# Designing a minibinder against an anti-sigma factor antagonist

The target is an anti-sigma factor antagonist from Cytophagales.

Target sequence: MEVKFTEEEKNYIISIDGDLDASSSIKLDKVLAKAIGENRNPILVDCNCLDYISSPGIGVFTSHLQECESRNINLILYGMNDKVLKVFRILGLDEIIPITTTKDEAKSRAK

Starting binder sequence: SVKAEVARLKEESRLKNKKIISELASKILKAAADDEKADKLRKKLRKALRKARKTVKELDAYKANN

Predicted structure:
Amino acid sequence: MEVKFTEEEKNYIISIDGDLDASSSIKLDKVLAKAIGENRNPILVDCNCLDYISSPGIGVFTSHLQECESRNINLILYGMNDKVLKVFRILGLDEIIPITTTKDEAKSRAK
Amino acid sequence: SVKAEVARLKEESRLKNKKIISELASKILKAAADDEKADKLRKKLRKALRKARKTVKELDAYKANN
């Protein structure tokens, strides 16, 4: 699993490639914590290459929601395949975490 | 300092809540065929998220007053 980030003007984009399991979620947690600590806003998470997510991977996203809210940071995930999106829906997290189909929708919702 | 103390307490709480929510998520995913059990666990997950939010708000208020 690889985690990369890019900056597009005001958008901070974290791209996930591969599987989010217990060991690989540590990399994402560090990248996300750093972006939040630097007050990056919006933070967009590119899930187009995310193949699988486990419960530790879910924990990474949910654990950062409160600080994002505190700092008024827009954290938005986009591009999930049907399998990954179903995990969020089974957990009822699709109503709590902003998820969009496309990058353009994520940028629009971040406004 | 108060800022450093609040940052430490927030991280401690975040890691504790991360573990709690990861465990609830695992249980919900295992119970997906039992709708009543999954619904009860989803309610617990929502409650854990609300409690985590309250903790961060309380720590922010403490920081603002000190």

All structures here are computed models, and the outcomes drawn from them are predictions rather than measurements.

## Around the far end of helix 1

The first design makes the substitution L29F in binder helix 1, where leucine rests against target V87, I90 and L91. The modelled interaction gets stronger, and this design becomes the parent, the sequence on which further substitutions are made. Phenylalanine meets the same residues, and its larger ring probably fills this hydrophobic patch better.

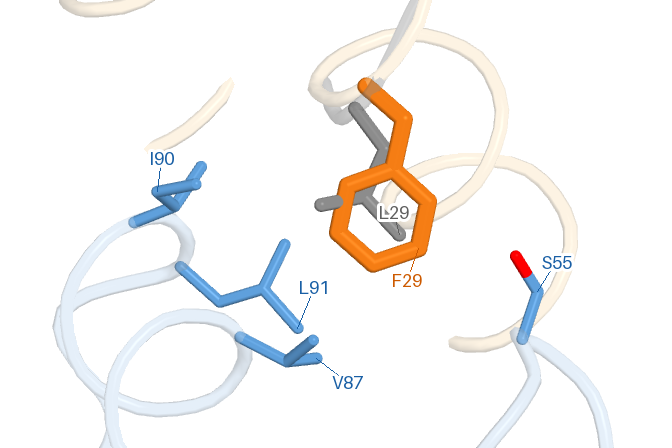
L29F beside target S55, V87, I90 and L91, with the old side chain in gray, the new one in orange and target residues in blue. Each close-up shows one of several predicted models, with close polar atoms joined by dashes; the text counts only contacts that most of the models share.

F29S exchanges that ring on target V87, I90 and L91 for a small polar group. The design is inferior to the parent by the score. Serine makes no lasting contact with the target, which suggests that the position needs nonpolar bulk.

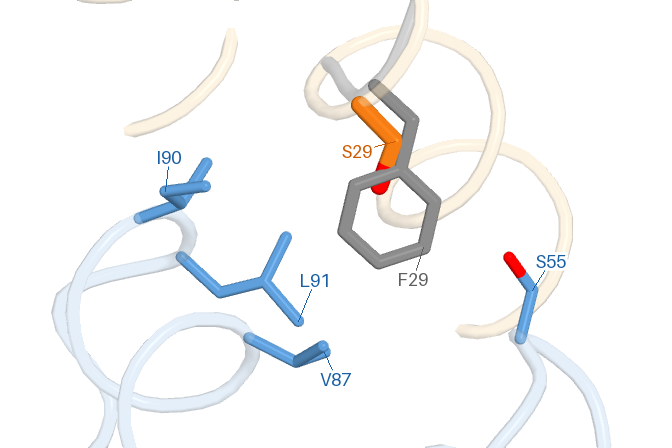
F29S with target S55, V87, I90 and L91.

Next come S22D in helix 1 and L45E in helix 2. The serine lies against target S55, while the leucine only grazes target L91 and L93. The modelled interaction gets much weaker, and no reliable binding arrangement emerges. Burying either new carboxylate could be costly, but their effects cannot be separated.

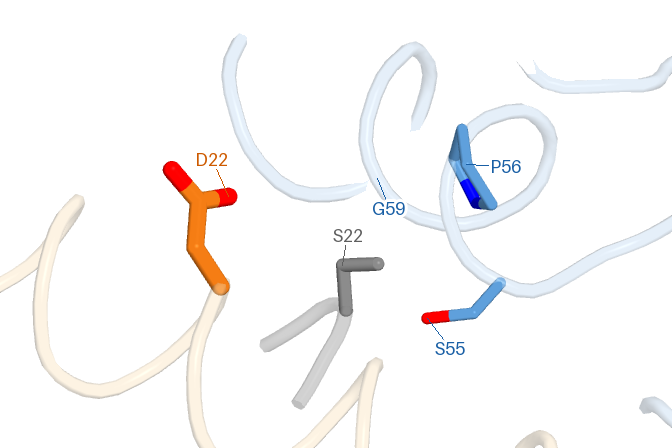
S22D near target S55, P56 and G59.

I28S and F29M alter neighbours in helix 1, the first touching target L91 and the second target V87, I90 and L91. By the score, the result is far inferior. Binder S28 only brushes target I90 and L91, and the methionine lies on target S55 and V87. Together the substitutions seem to leave much of the hydrophobic patch poorly covered.

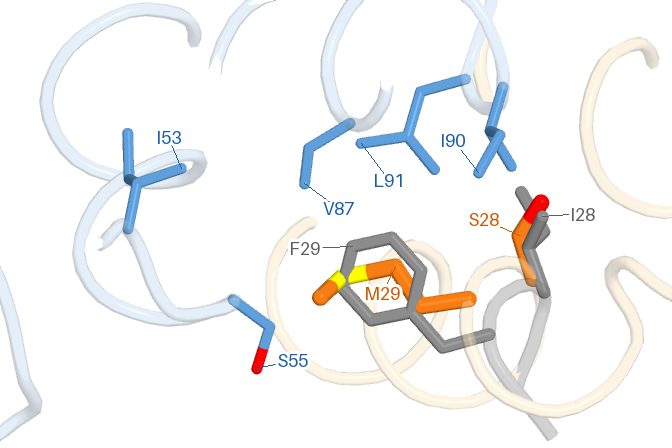
F29M and I28S with target I53, S55, V87, I90 and L91.

## Along the faces of both helices

K18M replaces a helix 1 lysine that forms a salt bridge with target D29 and lies along target G59, V60 and S63. It comes with F29L, on the hydrophobic patch. The modelled interaction is about as strong as before, and the parent stays. Methionine keeps the lysine's packing without the salt bridge, and leucine touches the same residues as the ring. Since leucine alone is less favored at binder position 29, methionine may be making up the difference.

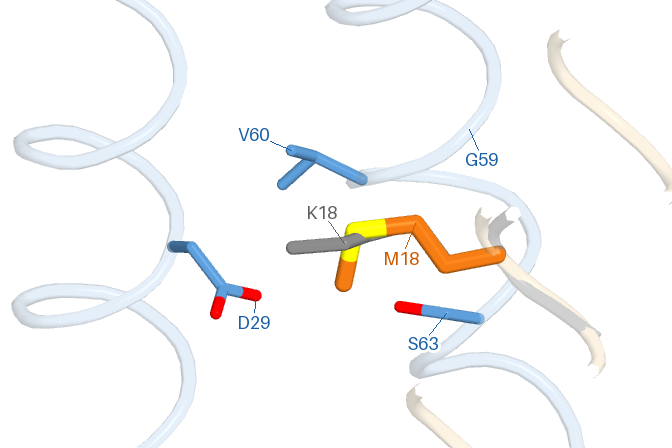
K18M with target D29, G59, V60 and S63.

In helix 2, R42Y is paired with L49Y. The arginine donates a hydrogen bond to the backbone of target I90 and leans on target L91, while the leucine contacts target I96. This design is far inferior by the score and cannot be placed on the target with confidence. Loss of the arginine's hydrogen bond or crowding by either ring could be responsible.

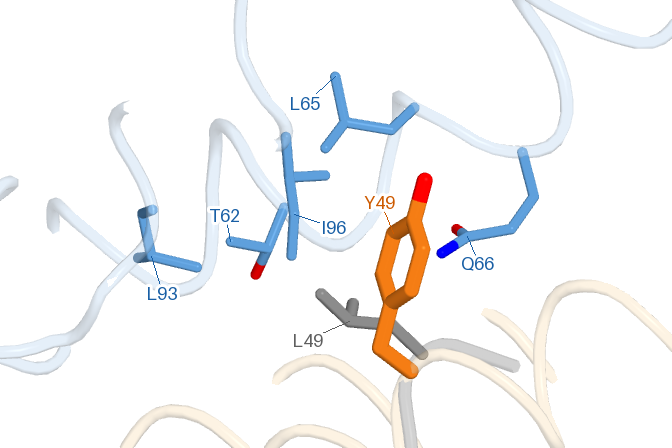
L49Y among target T62, L65, Q66, L93 and I96.

S26E changes a helix 1 residue with a backbone hydrogen bond to target S55, and A52S changes a helix 2 residue that sits against target Q66. The design is about level with the parent by the score and is not carried forward. Both contacts persist, and glutamate adds another hydrogen bond to target S55. The new bond may only repay the cost of taking these polar groups out of water.

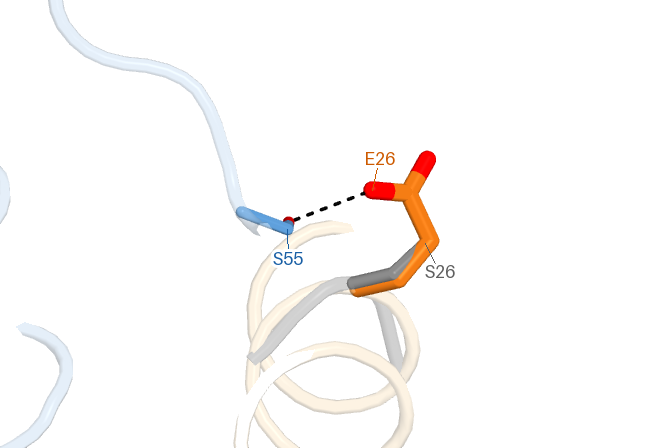
S26E beside target S55.

R42H and R53Y replace two arginines in helix 2. The first holds the backbone of target I90 and touches target L91, and the second lies against target E69 in a salt bridge. The modelled interaction becomes much weaker. Yet histidine keeps both contacts, and tyrosine spreads over target L65, Q66 and E69, although the salt bridge there is gone. Losing positive charge at either site may matter more than the added packing.

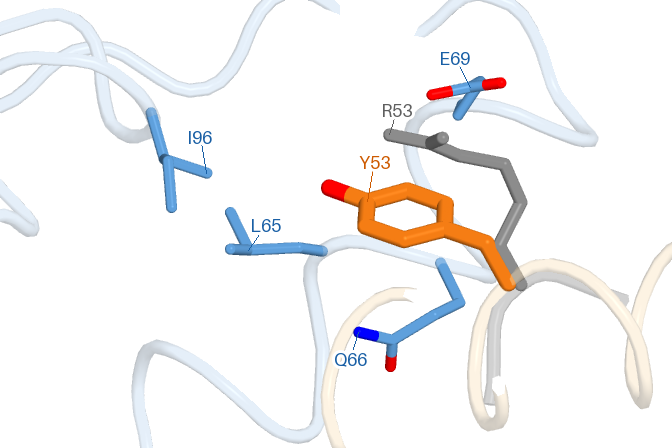
R53Y with target L65, Q66, E69 and I96.

K18Y puts a ring in place of the lysine that pairs with target D29 and covers target G59, V60 and S63. Little changes in the modelled interaction, so the parent is retained. Tyrosine settles against target P56, G59 and V60. As with methionine, packing appears able to stand in for this salt bridge.

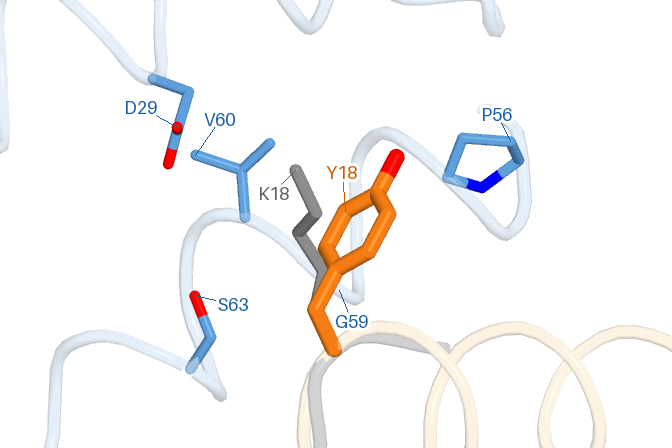
K18Y with target D29, P56, G59, V60 and S63.

I21L moves the branch point of a helix 1 side chain that rests on target T62. By the score, this design is inferior. Leucine reaches both T62 and S63 of the target, while contacts shift elsewhere and binder L49 leaves target I96. The local contacts do not explain the result, though the new shape may alter how the helices sit.

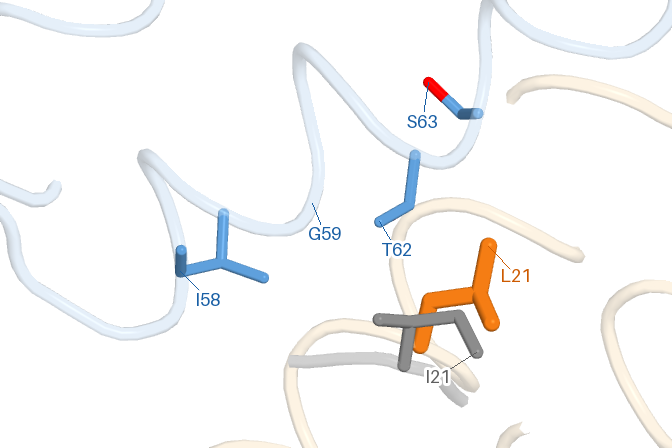
I21L near target I58, G59, T62 and S63.

S22T, at the serine touching target S55, is combined with F29L over target V87, I90 and L91. The modelled interaction gets weaker. Threonine contacts target S55 and P56, and leucine still covers the patch. Giving up phenylalanine could account for the decline, so little can be concluded about threonine.

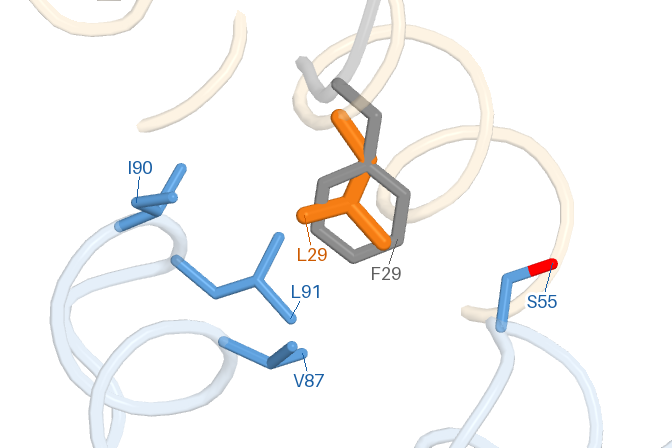
F29L with target S55, V87, I90 and L91.

## The polar site around target H64 and the patch around target L91

R14P and I28Q both fall in helix 1. The arginine forms a salt bridge with target D29 and both packs against and hydrogen bonds to target S63 and H64, while the isoleucine touches target L91. The design is far inferior by the score, with no dependable model of the complex. Proline cannot make the arginine's polar bonds and tends to disrupt helices, and glutamine is a polar partner for leucine, so either could contribute.

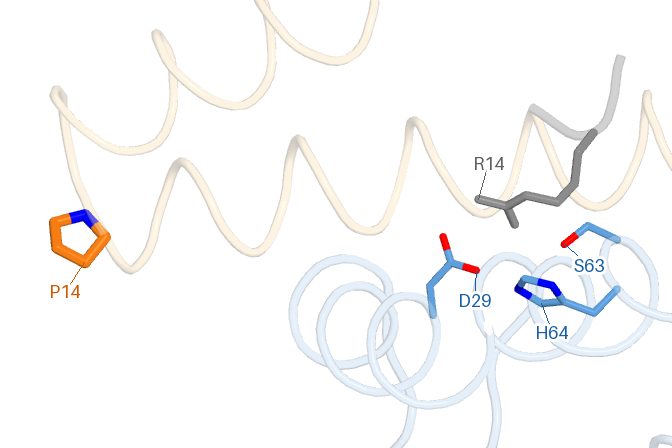
R14P, laid onto the parent's pose, with target D29, S63 and H64.

R14G removes the side chain that engages target D29, S63 and H64, while F29R replaces the ring on target V87, I90 and L91. A much weaker modelled interaction follows, and the binder's placement is uncertain. Glycine probably loosens the helix as well as losing the polar bonds, and the new arginine brings charge to a hydrophobic surface. Neither effect is isolated here.

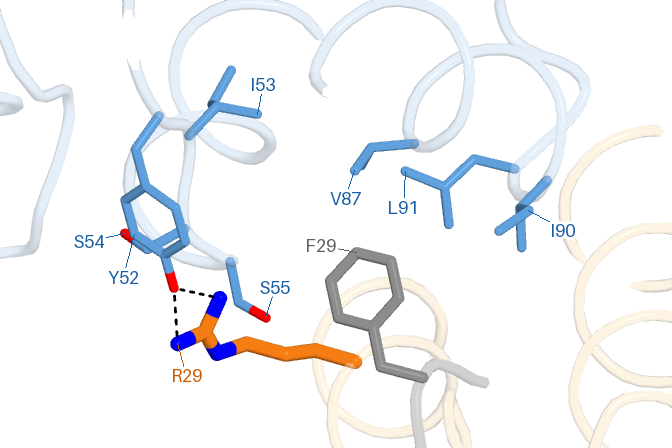
F29R with target Y52, I53, S54, S55, V87, I90 and L91.

R42M changes only the helix 2 arginine that bonds to the backbone of target I90 and rests on target L91. The modelled interaction weakens sharply, and no convincing complex is found. Methionine is long and flexible but has no side-chain hydrogen bond donor or charge, which suggests that packing alone is insufficient here.

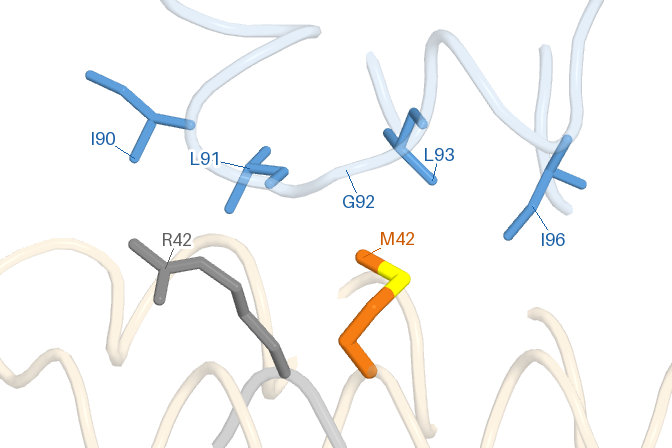
R42M near target I90, L91, G92, L93 and I96.

R14T is likewise a single substitution, at the arginine linking target D29, S63 and H64. It proves far inferior by the score, leaving the binder without a well-defined position. Threonine is uncharged and probably too short to span these partners. Replacing this arginine is thus enough by itself to cause a large predicted loss.

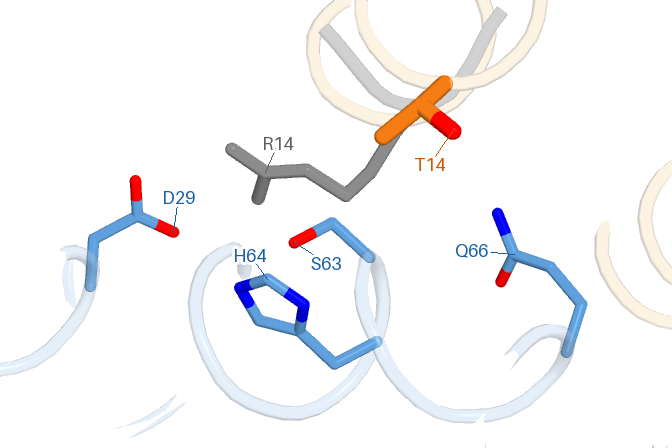
R14T with target D29, S63, H64 and Q66.

## The middle and margins of the interface

N17S shortens a helix 1 residue that only skims target T62, S63 and Q66. It comes with A33E, at a binder loop position with no persistent target contact. The design is superior by the score and becomes the parent, carrying both substitutions along with F29. Neither new residue touches the target steadily, so the contacts do not explain the gain. An indirect effect on the binder's shape or charge is possible, from either substitution or both.

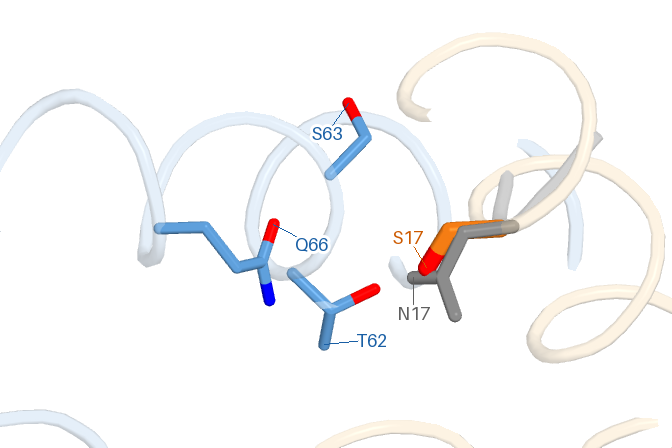
N17S near target T62, S63 and Q66.

S22L and A25S are made in helix 1 of this parent, where the serine lightly touches target S55 and P56 and the alanine fits against target S55 and L91. The modelled interaction gets weaker. The leucine rests on target P56, and the new serine keeps only target L91. Elsewhere, binder F29 loses a contact it now has with target S55, and binder D60 approaches the like-charged target E67. Added bulk or polarity may be nudging the binder out of place.

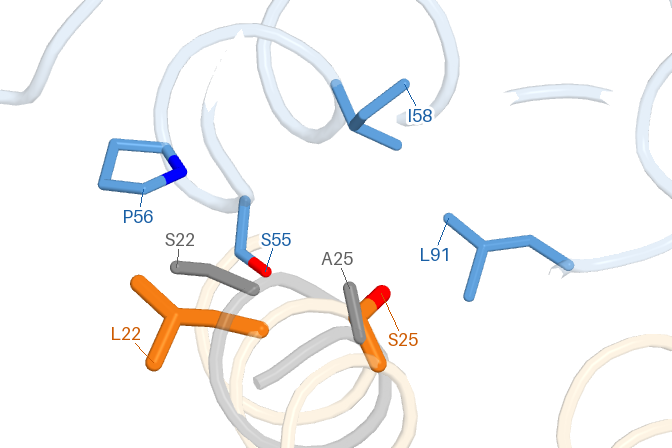
A25S and S22L with target S55, P56, I58 and L91.

R14Y and R42F put aromatic rings in place of the arginine at target D29, S63 and H64 and the arginine at target I90 and L91. By the score, the design is far inferior to the parent, and its mode of binding is unresolved. This agrees with the single substitutions at both sites and suggests that bulk cannot replace arginine's polar interactions.

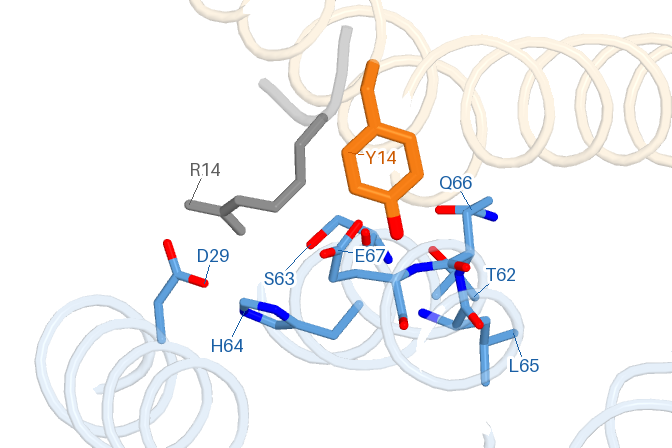
R14Y, laid onto the parent's pose, with target D29 and T62 through E67.

## The interface as a whole

The best design carries N17S, L29F and A33E. It is far superior to the starting binder by the score, and its interface is predicted with confidence.

Final binder sequence: SVKAEVARLKEESRLKSKKIISELASKIFKAAEDDEKADKLRKKLRKALRKARKTVKELDAYKANN

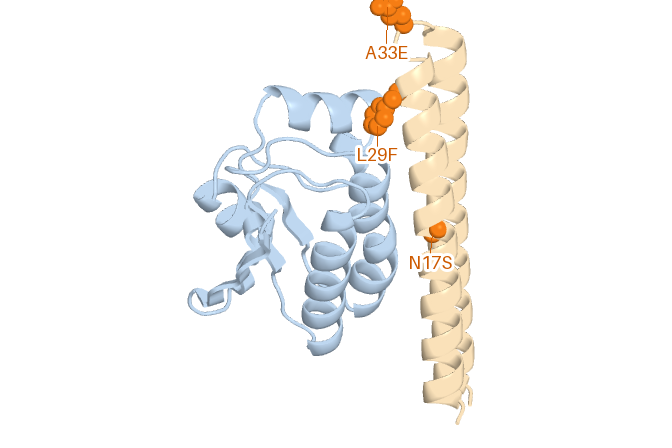
The final complex, with the target in pale blue, the binder in pale orange and the side chains that differ from the start as orange spheres.

The predictions favor a binder with two arginine anchors: R14 for target D29, S63 and H64, and R42 for the backbone of target I90. They also favor nonpolar cover for the target patch around V87 and L91. Phenylalanine is the best residue tried at binder position 29, with A25 and I28 packing beside it. At binder position 21, isoleucine is preferred to leucine against target T62.

The best design also keeps salt bridges from binder K10 and R53 to target E67 and E69, and packing from binder L49 to target I96, though none is tested alone. Binder position 18 is more permissive, accepting methionine or tyrosine as well as lysine, and the pair S26E and A52S is tolerated. Binder S17 and E33 are favored together, for reasons the contacts leave open.

The predictions argue against replacing either anchor or putting small polar or charged side chains on the hydrophobic patch. Enlarging binder S22 also calls for caution, although every design that does so carries a second substitution.